# Substitutions at a nanobody interface with EspC

The target was the excreted virulence factor EspC (Type VII ESX diderm) from Kribbella, or possibly one domain of it. Its site combined a helical surface bearing charged and nonpolar side chains with loops reaching the end of the chain.

Target sequence: MTEASQPTGDLDVEAVIQELTEIGKAGKYLDGGPGEARARELGGQLDTHGGVQGMRAALAQVASRLPDPGAARELEYAWDGIGSWLG

Starting nanobody (VHH): EVQLLESGGGEVQPGGSLRLSCAASGFTFSRRPMSWYRQAPGKQREWVSTISGKGNTAYAESVKGRFTISRDNAKNTLYLQMSSLRAEDTAVYYCATEENPALSFEDPDALDYWGQGTLVTVKP

A model of the two together, with the target as the first chain:
Amino acid sequence: MTEASQPTGDLDVEAVIQELTEIGKAGKYLDGGPGEARARELGGQLDTHGGVQGMRAALAQVASRLPDPGAARELEYAWDGIGSWLG
Amino acid sequence: EVQLLESGGGEVQPGGSLRLSCAASGFTFSRRPMSWYRQAPGKQREWVSTISGKGNTAYAESVKGRFTISRDNAKNTLYLQMSSLRAEDTAVYYCATEENPALSFEDPDALDYWGQGTLVTVKP
Repeated sequence: MTEASQPTGDLDVEAVIQELTEIGKAGKYLDGGPGEARARELGGQLDTHGGVQGMRAALAQVASRLPDPGAARELEYAWDGIGSWLG
Repeated sequence: EVQLLESGGGEVQPGGSLRLSCAASGFTFSRRPMSWYRQAPGKQREWVSTISGKGNTAYAESVKGRFTISRDNAKNTLYLQMSSLRAEDTAVYYCATEENPALSFEDPDALDYWGQGTLVTVKP
């Protein structure tokens, strides 16, 4: 019996945090377009991976890397309605 | 400076209705989730309901189907429509909001700003 390999489908949370950070540095969380859409998609990936607690942990990491503390509030708002997140 | 001011409390018969209001100032109301809490005499504060800036809601099980949270972002005002009131709903009702994102709205220690409260008394 050969060992079946595990699918490599676990979320790379650090890569998600870094991509969110780049969207935030570009000021695009609430652009009404591709930045907002991508921020929400990544929030959905975090929700699937770790629920609302995973999203909270990721937001805190993103906030610590952004030069403008107001950007983290924008991400909170962009994620409204994902899973049980209320922003 | 964040300020929250509740109104609309009073005495009501069992089965009655009241609408509470919370006037907000000092922050961008439309982008901040807002919560109602209540505190009955001799009890700890109890989460009632939360509404997001976009209008998504959550309710404590004890009030589902009887209470409706809403907001008017143009008037910077939060509402709680209470119906089918019972003696156990007697409490001081507070509106509250958080300073920092990523905090849990169901934990009163996570909320940084509170109004002074409005009393709701459901008569025996």

Nothing was measured experimentally; all structures and binding effects were computed predictions. Numbering ran sequentially along each chain, without an antibody scheme. Each mutant carried binder substitutions made on the best design so far, the incumbent.

## 1. R31A+E98D+N100R

In CDR1, R31 rested on target Y77; in CDR3, E98 formed a salt bridge with target R73, which N100 grazed. The substitutions were predicted to destabilize the complex and were dropped. D98 held no steady contact, and binder R32, E99 and P101 lost interactions with target R73. The shorter aspartate may have fallen out of reach.

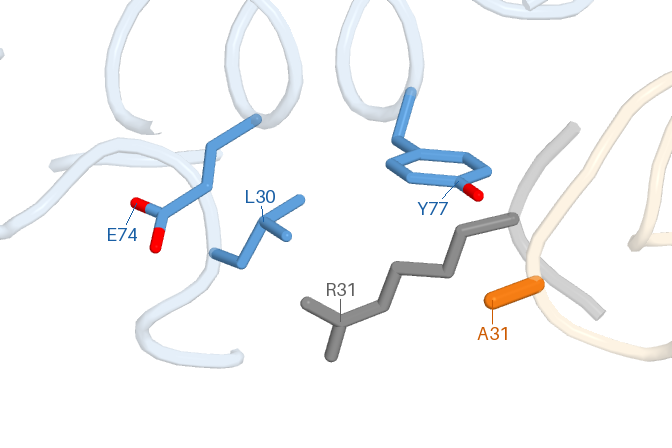
R31A near target L30, E74 and Y77, with the old side chain gray, the new orange and target residues blue. Here and below, any dashes link polar atoms that lie close in one sampled model; the text follows the consensus of the predictions, so the two can differ.

## 2. S52V+K54Y+N100E

In CDR2, S52 hydrogen-bonded to target D80 and K54 lay against target Y77 and D80; binder N100 was peripheral. Against the incumbent, predicted binding was far weaker. No reliable pose emerged, although valine's lack of a hydroxyl suggested one cost.

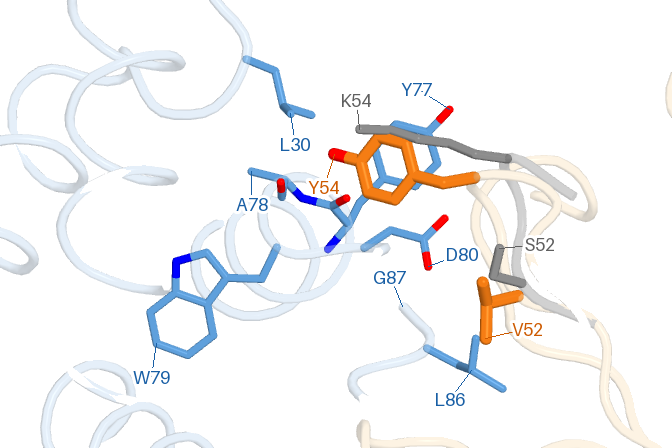
K54Y and S52V, laid onto the incumbent's pose, near target Y77, D80 and L86.

## 3. K54Y+S104D

Binder K54 contacted target Y77 and D80, while S104 skimmed target R56. The prediction classed this mutant as strongly affinity-lowering. Its placement was uncertain, so contacts offered no explanation, though K54Y was shared with the previous mutant.

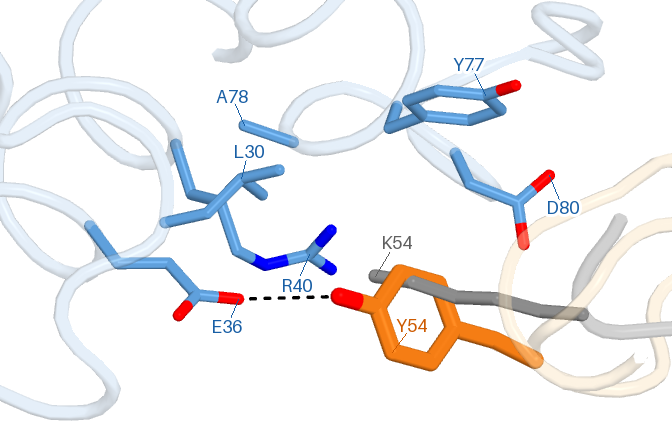
K54Y near target R40, Y77 and D80.

## 4. R32P+G53Q+S104T

Binder R32 lay against target R73, G53 shared a backbone hydrogen bond with target G87, and S104 brushed target R56. The mutant was expected to bind much less strongly. It could not be placed reliably; loop distortion was one possible cause.

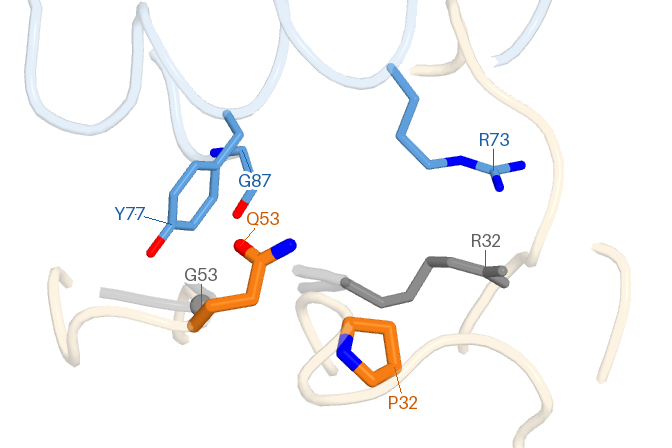
G53Q and R32P near target R73, Y77 and G87.

## 5. R31L+P33S+A102Y

Binder R31 touched target Y77, P33 met target G87, and A102 sat against target R56 and L59. Affinity was estimated to be lower than the incumbent's. L31 kept its contact, S33 bonded to the target L86 backbone, and Y102 additionally reached target A60. However, binder T50 and G53 lost contacts with target L86 and G87, perhaps outweighing those gains.

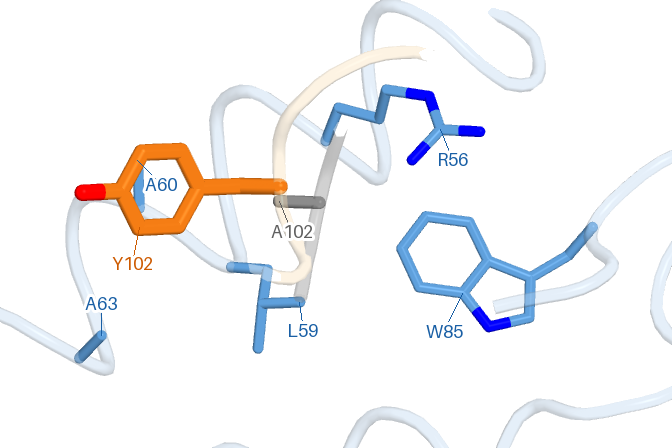
A102Y near target R56, L59 and A60.

## 6. N56H+D109E

Binder N56 hydrogen-bonded to target D80, whereas D109 had no lasting contact. The substitutions left predicted stability about unchanged, and the starting design remained the incumbent. H56 kept the bond and nestled against target D80 and G81, apparently standing in for asparagine, while E109 stayed unengaged.

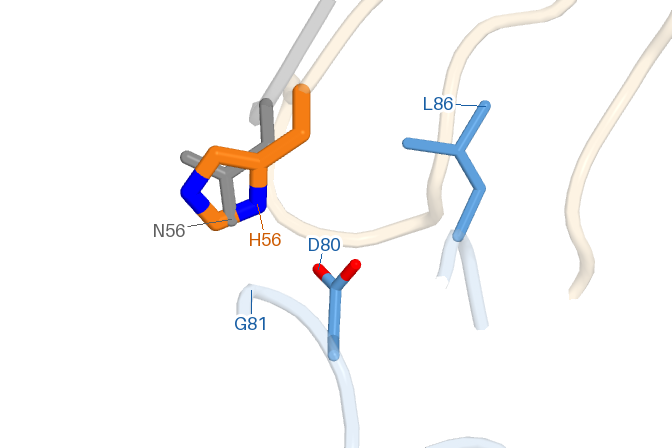
N56H near target D80, G81 and L86.

## 7. P33Y+K54G

Binder P33 rested on target G87, and K54 on target Y77 and D80. Compared with the incumbent, modelled binding was far weaker. No dependable pose was found; crowding by tyrosine and loss of lysine's packing were both plausible.

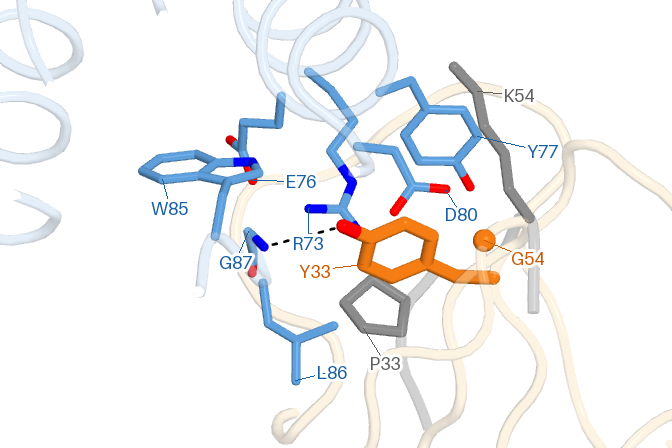
P33Y and K54G near target Y77, D80 and G87.

## 8. R32Y+F105L

Binder R32 pressed against the likewise positive target R73, and F105 against target L86. The mutant was predicted to be affinity-enhancing and became the incumbent. Y32 retained the packing, L105 shifted to target G87, and A102 left target R56. Tyrosine plausibly relieved charge repulsion, although neither substitution was tested alone.

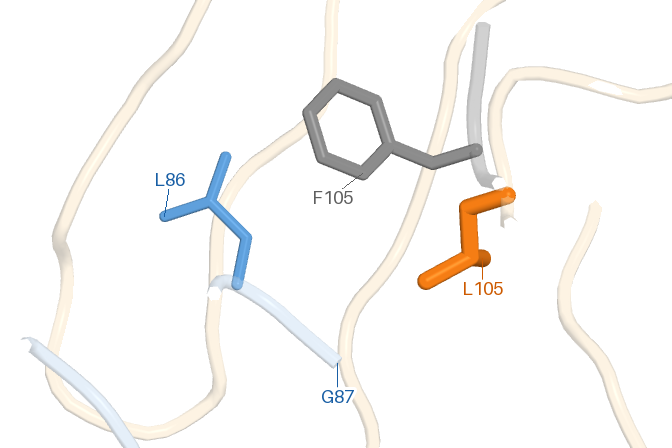
F105L near target L86 and G87.

## 9. N56R+E98R+L103G

Binder N56 bonded to target D80, E98 paired with target R73 but lay near the acidic E76, and the L103 backbone bonded to target R56. This mutant was expected to bind more strongly and was carried forward. Binder R56 and R98 formed salt bridges with target D80 and E76, respectively, and G103 kept the backbone bond. Binder Y32 and P101 gained hydrogen bonds to target R73 and R56. Matching the target's acids probably outweighed placing R98 near those arginines.

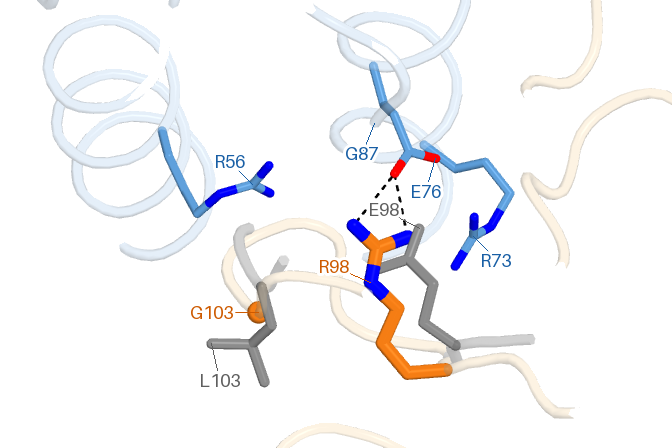
E98R and L103G near target R56, R73 and E76.

## 10. K54G+R56H+A58L

Binder K54 lay along target Y77 and D80, binder R56 paired with that aspartate, and A58 grazed target L86. Estimated affinity fell far below the incumbent's. L58 packed against target L86, but G54 kept only its backbone bond and H56 replaced the salt bridge with a hydrogen bond. Removing long cationic side chains beside target D80 was the likely cost.

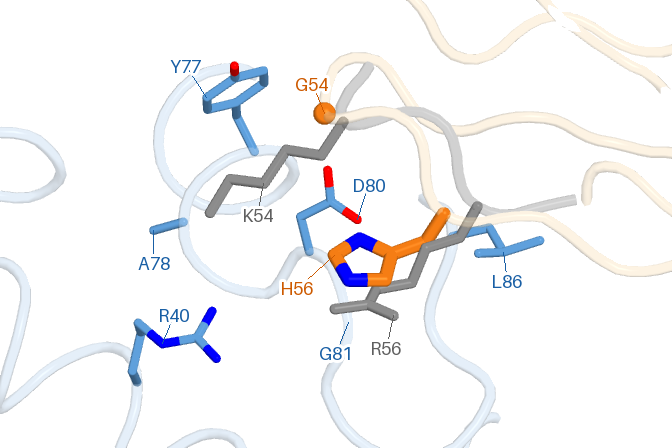
K54G and R56H near target Y77, D80 and G81.

## 11. R31Y+T50L

Binder R31 contacted target R73 and Y77, and T50 contacted target L86. The pair was predicted to destabilize the complex greatly. Both new residues preserved those contacts, and Y31 added target L30. Binder G53 and P101 lost backbone bonds to the target, but the contacts did not clearly explain so large a decline.

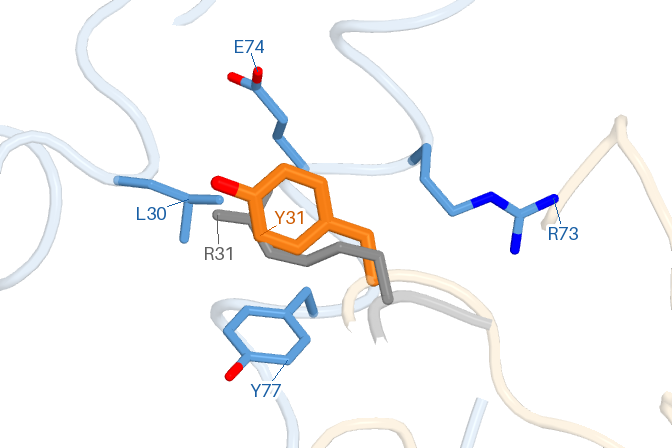
R31Y near target L30, R73 and Y77.

## 12. R56V+E99Q

Binder R56 bridged to target D80, while the E99 backbone bonded to target R73. Relative to the incumbent, computed binding was far weaker. Q99 kept its bond, V56 settled on target L86, and binder Y32 lost its hydrogen bond. Valine's inability to pair with aspartate may have mattered, as may removing a negative charge near target R73.

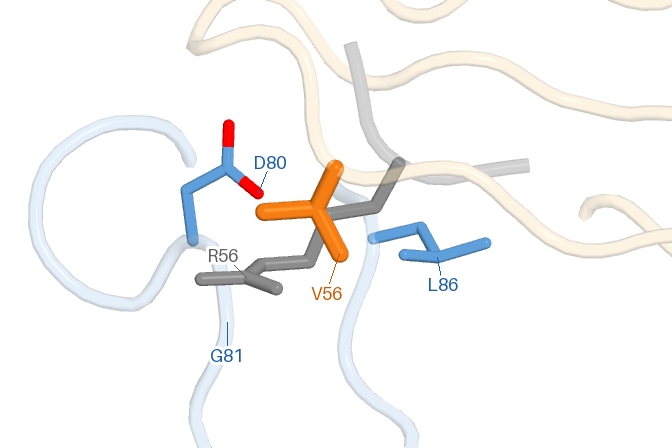
R56V near target D80, G81 and L86.

## 13. R31Q+Y32E+A102W

Binder R31 touched target R73 and Y77, Y32 bonded to that arginine, and A102 met target A60. The prediction marked this mutant as sharply affinity-lowering. Yet E32 formed a salt bridge with target R73, and W102 covered target L59, A60 and A63. Q31 retained only target Y77, and binder P33 left target E76, suggesting that the gains disturbed the surrounding fit.

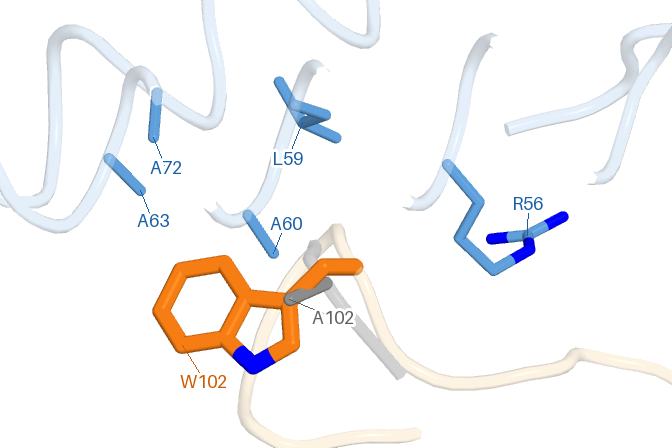
A102W near target L59, A60 and A63.

## 14. Y32K+R56P

Binder Y32 engaged target R73, and binder R56 engaged target D80 and G81. The mutant was expected to bind far less strongly. K32 placed positive charge beside target R73, which lost its bonds to the binder's R98 and E99 backbones, and P56 made only glancing contact. Repulsion and the missing salt bridge probably both contributed.

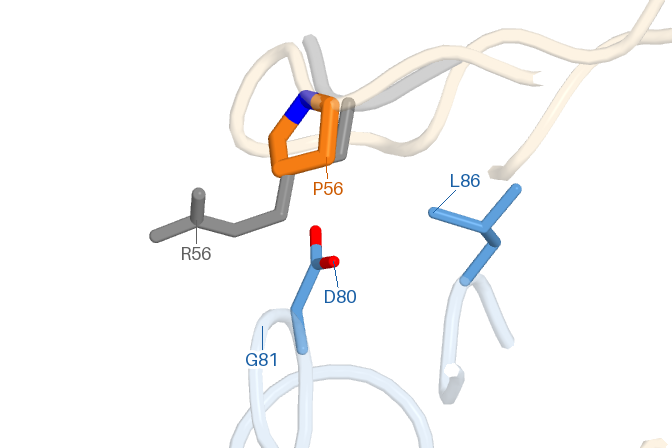
R56P near target D80, G81 and L86.

## 15. G53P+A58S

The binder's G53 backbone bonded to target D80, and A58 lightly touched target L86. Affinity was estimated to exceed that of the incumbent, which this mutant replaced. P53 traded the bond for packing against target Y77, S58 remained marginal, and binder R98 lost its backbone bond to target R73. Proline may have stiffened CDR2 while supplying a nonpolar face to the aromatic ring, though its effect was not isolated.

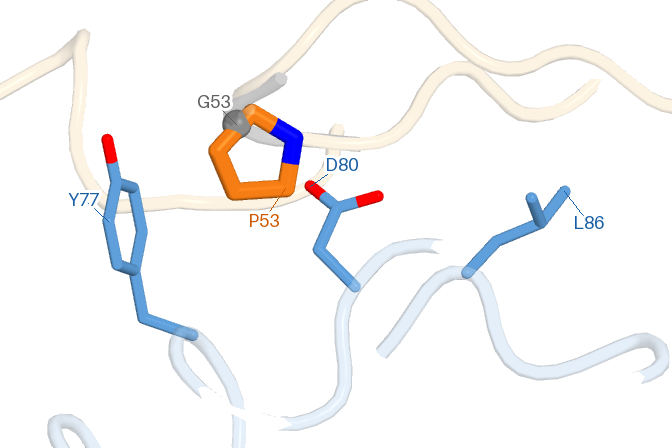
G53P near target Y77, D80 and L86.

## 16. K54G+R56H

Binder K54 still lay against target Y77 and D80, while binder R56 now simply packed against target G81. The substitutions were predicted to destabilize the complex severely. H56 hydrogen-bonded to target D80, but G54 retained only its backbone bond. Lost lysine packing and reduced positive charge again seemed responsible, this time without A58L.

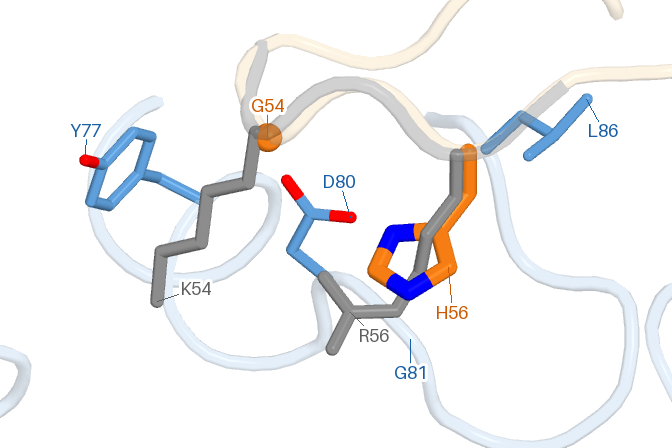
R56H and K54G near target Y77, D80 and G81.

## 17. Y32R+P33A+R98P

Binder Y32 rested on target R73, P33 touched target E76 and G87, and R98 paired with that glutamate. Against the incumbent, predicted binding was far weaker. R32 restored like-charge contact with target R73, which gained a bond to the P98 backbone but lost its salt bridge with binder E99. Neither A33 nor P98 engaged target E76, so poorer charge matching was a likely cause.

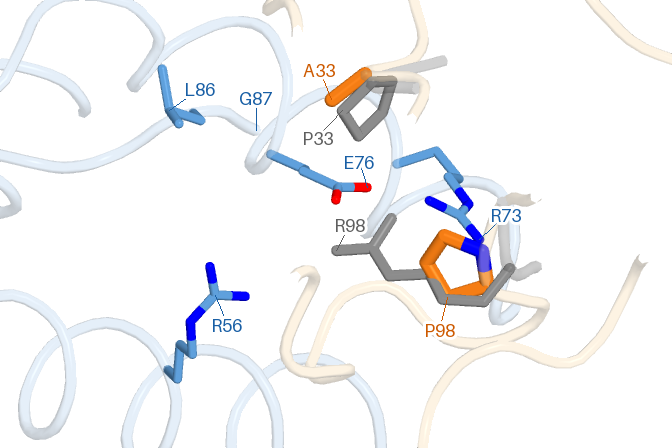
P33A and R98P near target R73, E76 and G87.

## The final design and the target's preferences

Mutant 15 was the best overall, with predicted binding far better than the starting design's. It carried R32Y+G53P+N56R+A58S+E98R+L103G+F105L.

Final sequence: EVQLLESGGGEVQPGGSLRLSCAASGFTFSRYPMSWYRQAPGKQREWVSTISPKGRTSYAESVKGRFTISRDNAKNTLYLQMSSLRAEDTAVYYCATRENPAGSLEDPDALDYWGQGTLVTVKP

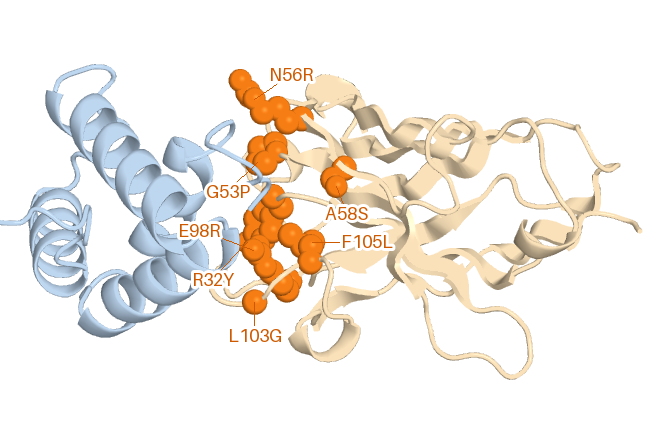
The final complex, with the target pale blue, the binder pale orange and side chains differing from the start as orange spheres.

Because substitutions came in groups, individual preferences remained inferences. In CDR2, the predictions favored a hydroxyl at 52 for target D80, proline at 53 against target Y77, and long cationic residues at 54 and 56 around target D80 and G81. In CDR1, they favored a neutral aromatic at 32 beside target R73, with R31 and P33 retained. In CDR3, they favored R98 opposite target E76, E99 opposite target R73, and compact residues at 101–103 against the helical surface around target R56, L59 and A60.

The predictions disfavored mutants that placed positive charge at binder position 32, replaced binder K54 or R56, or enlarged binder T50 or A102, even when the added bulk reached more of the target.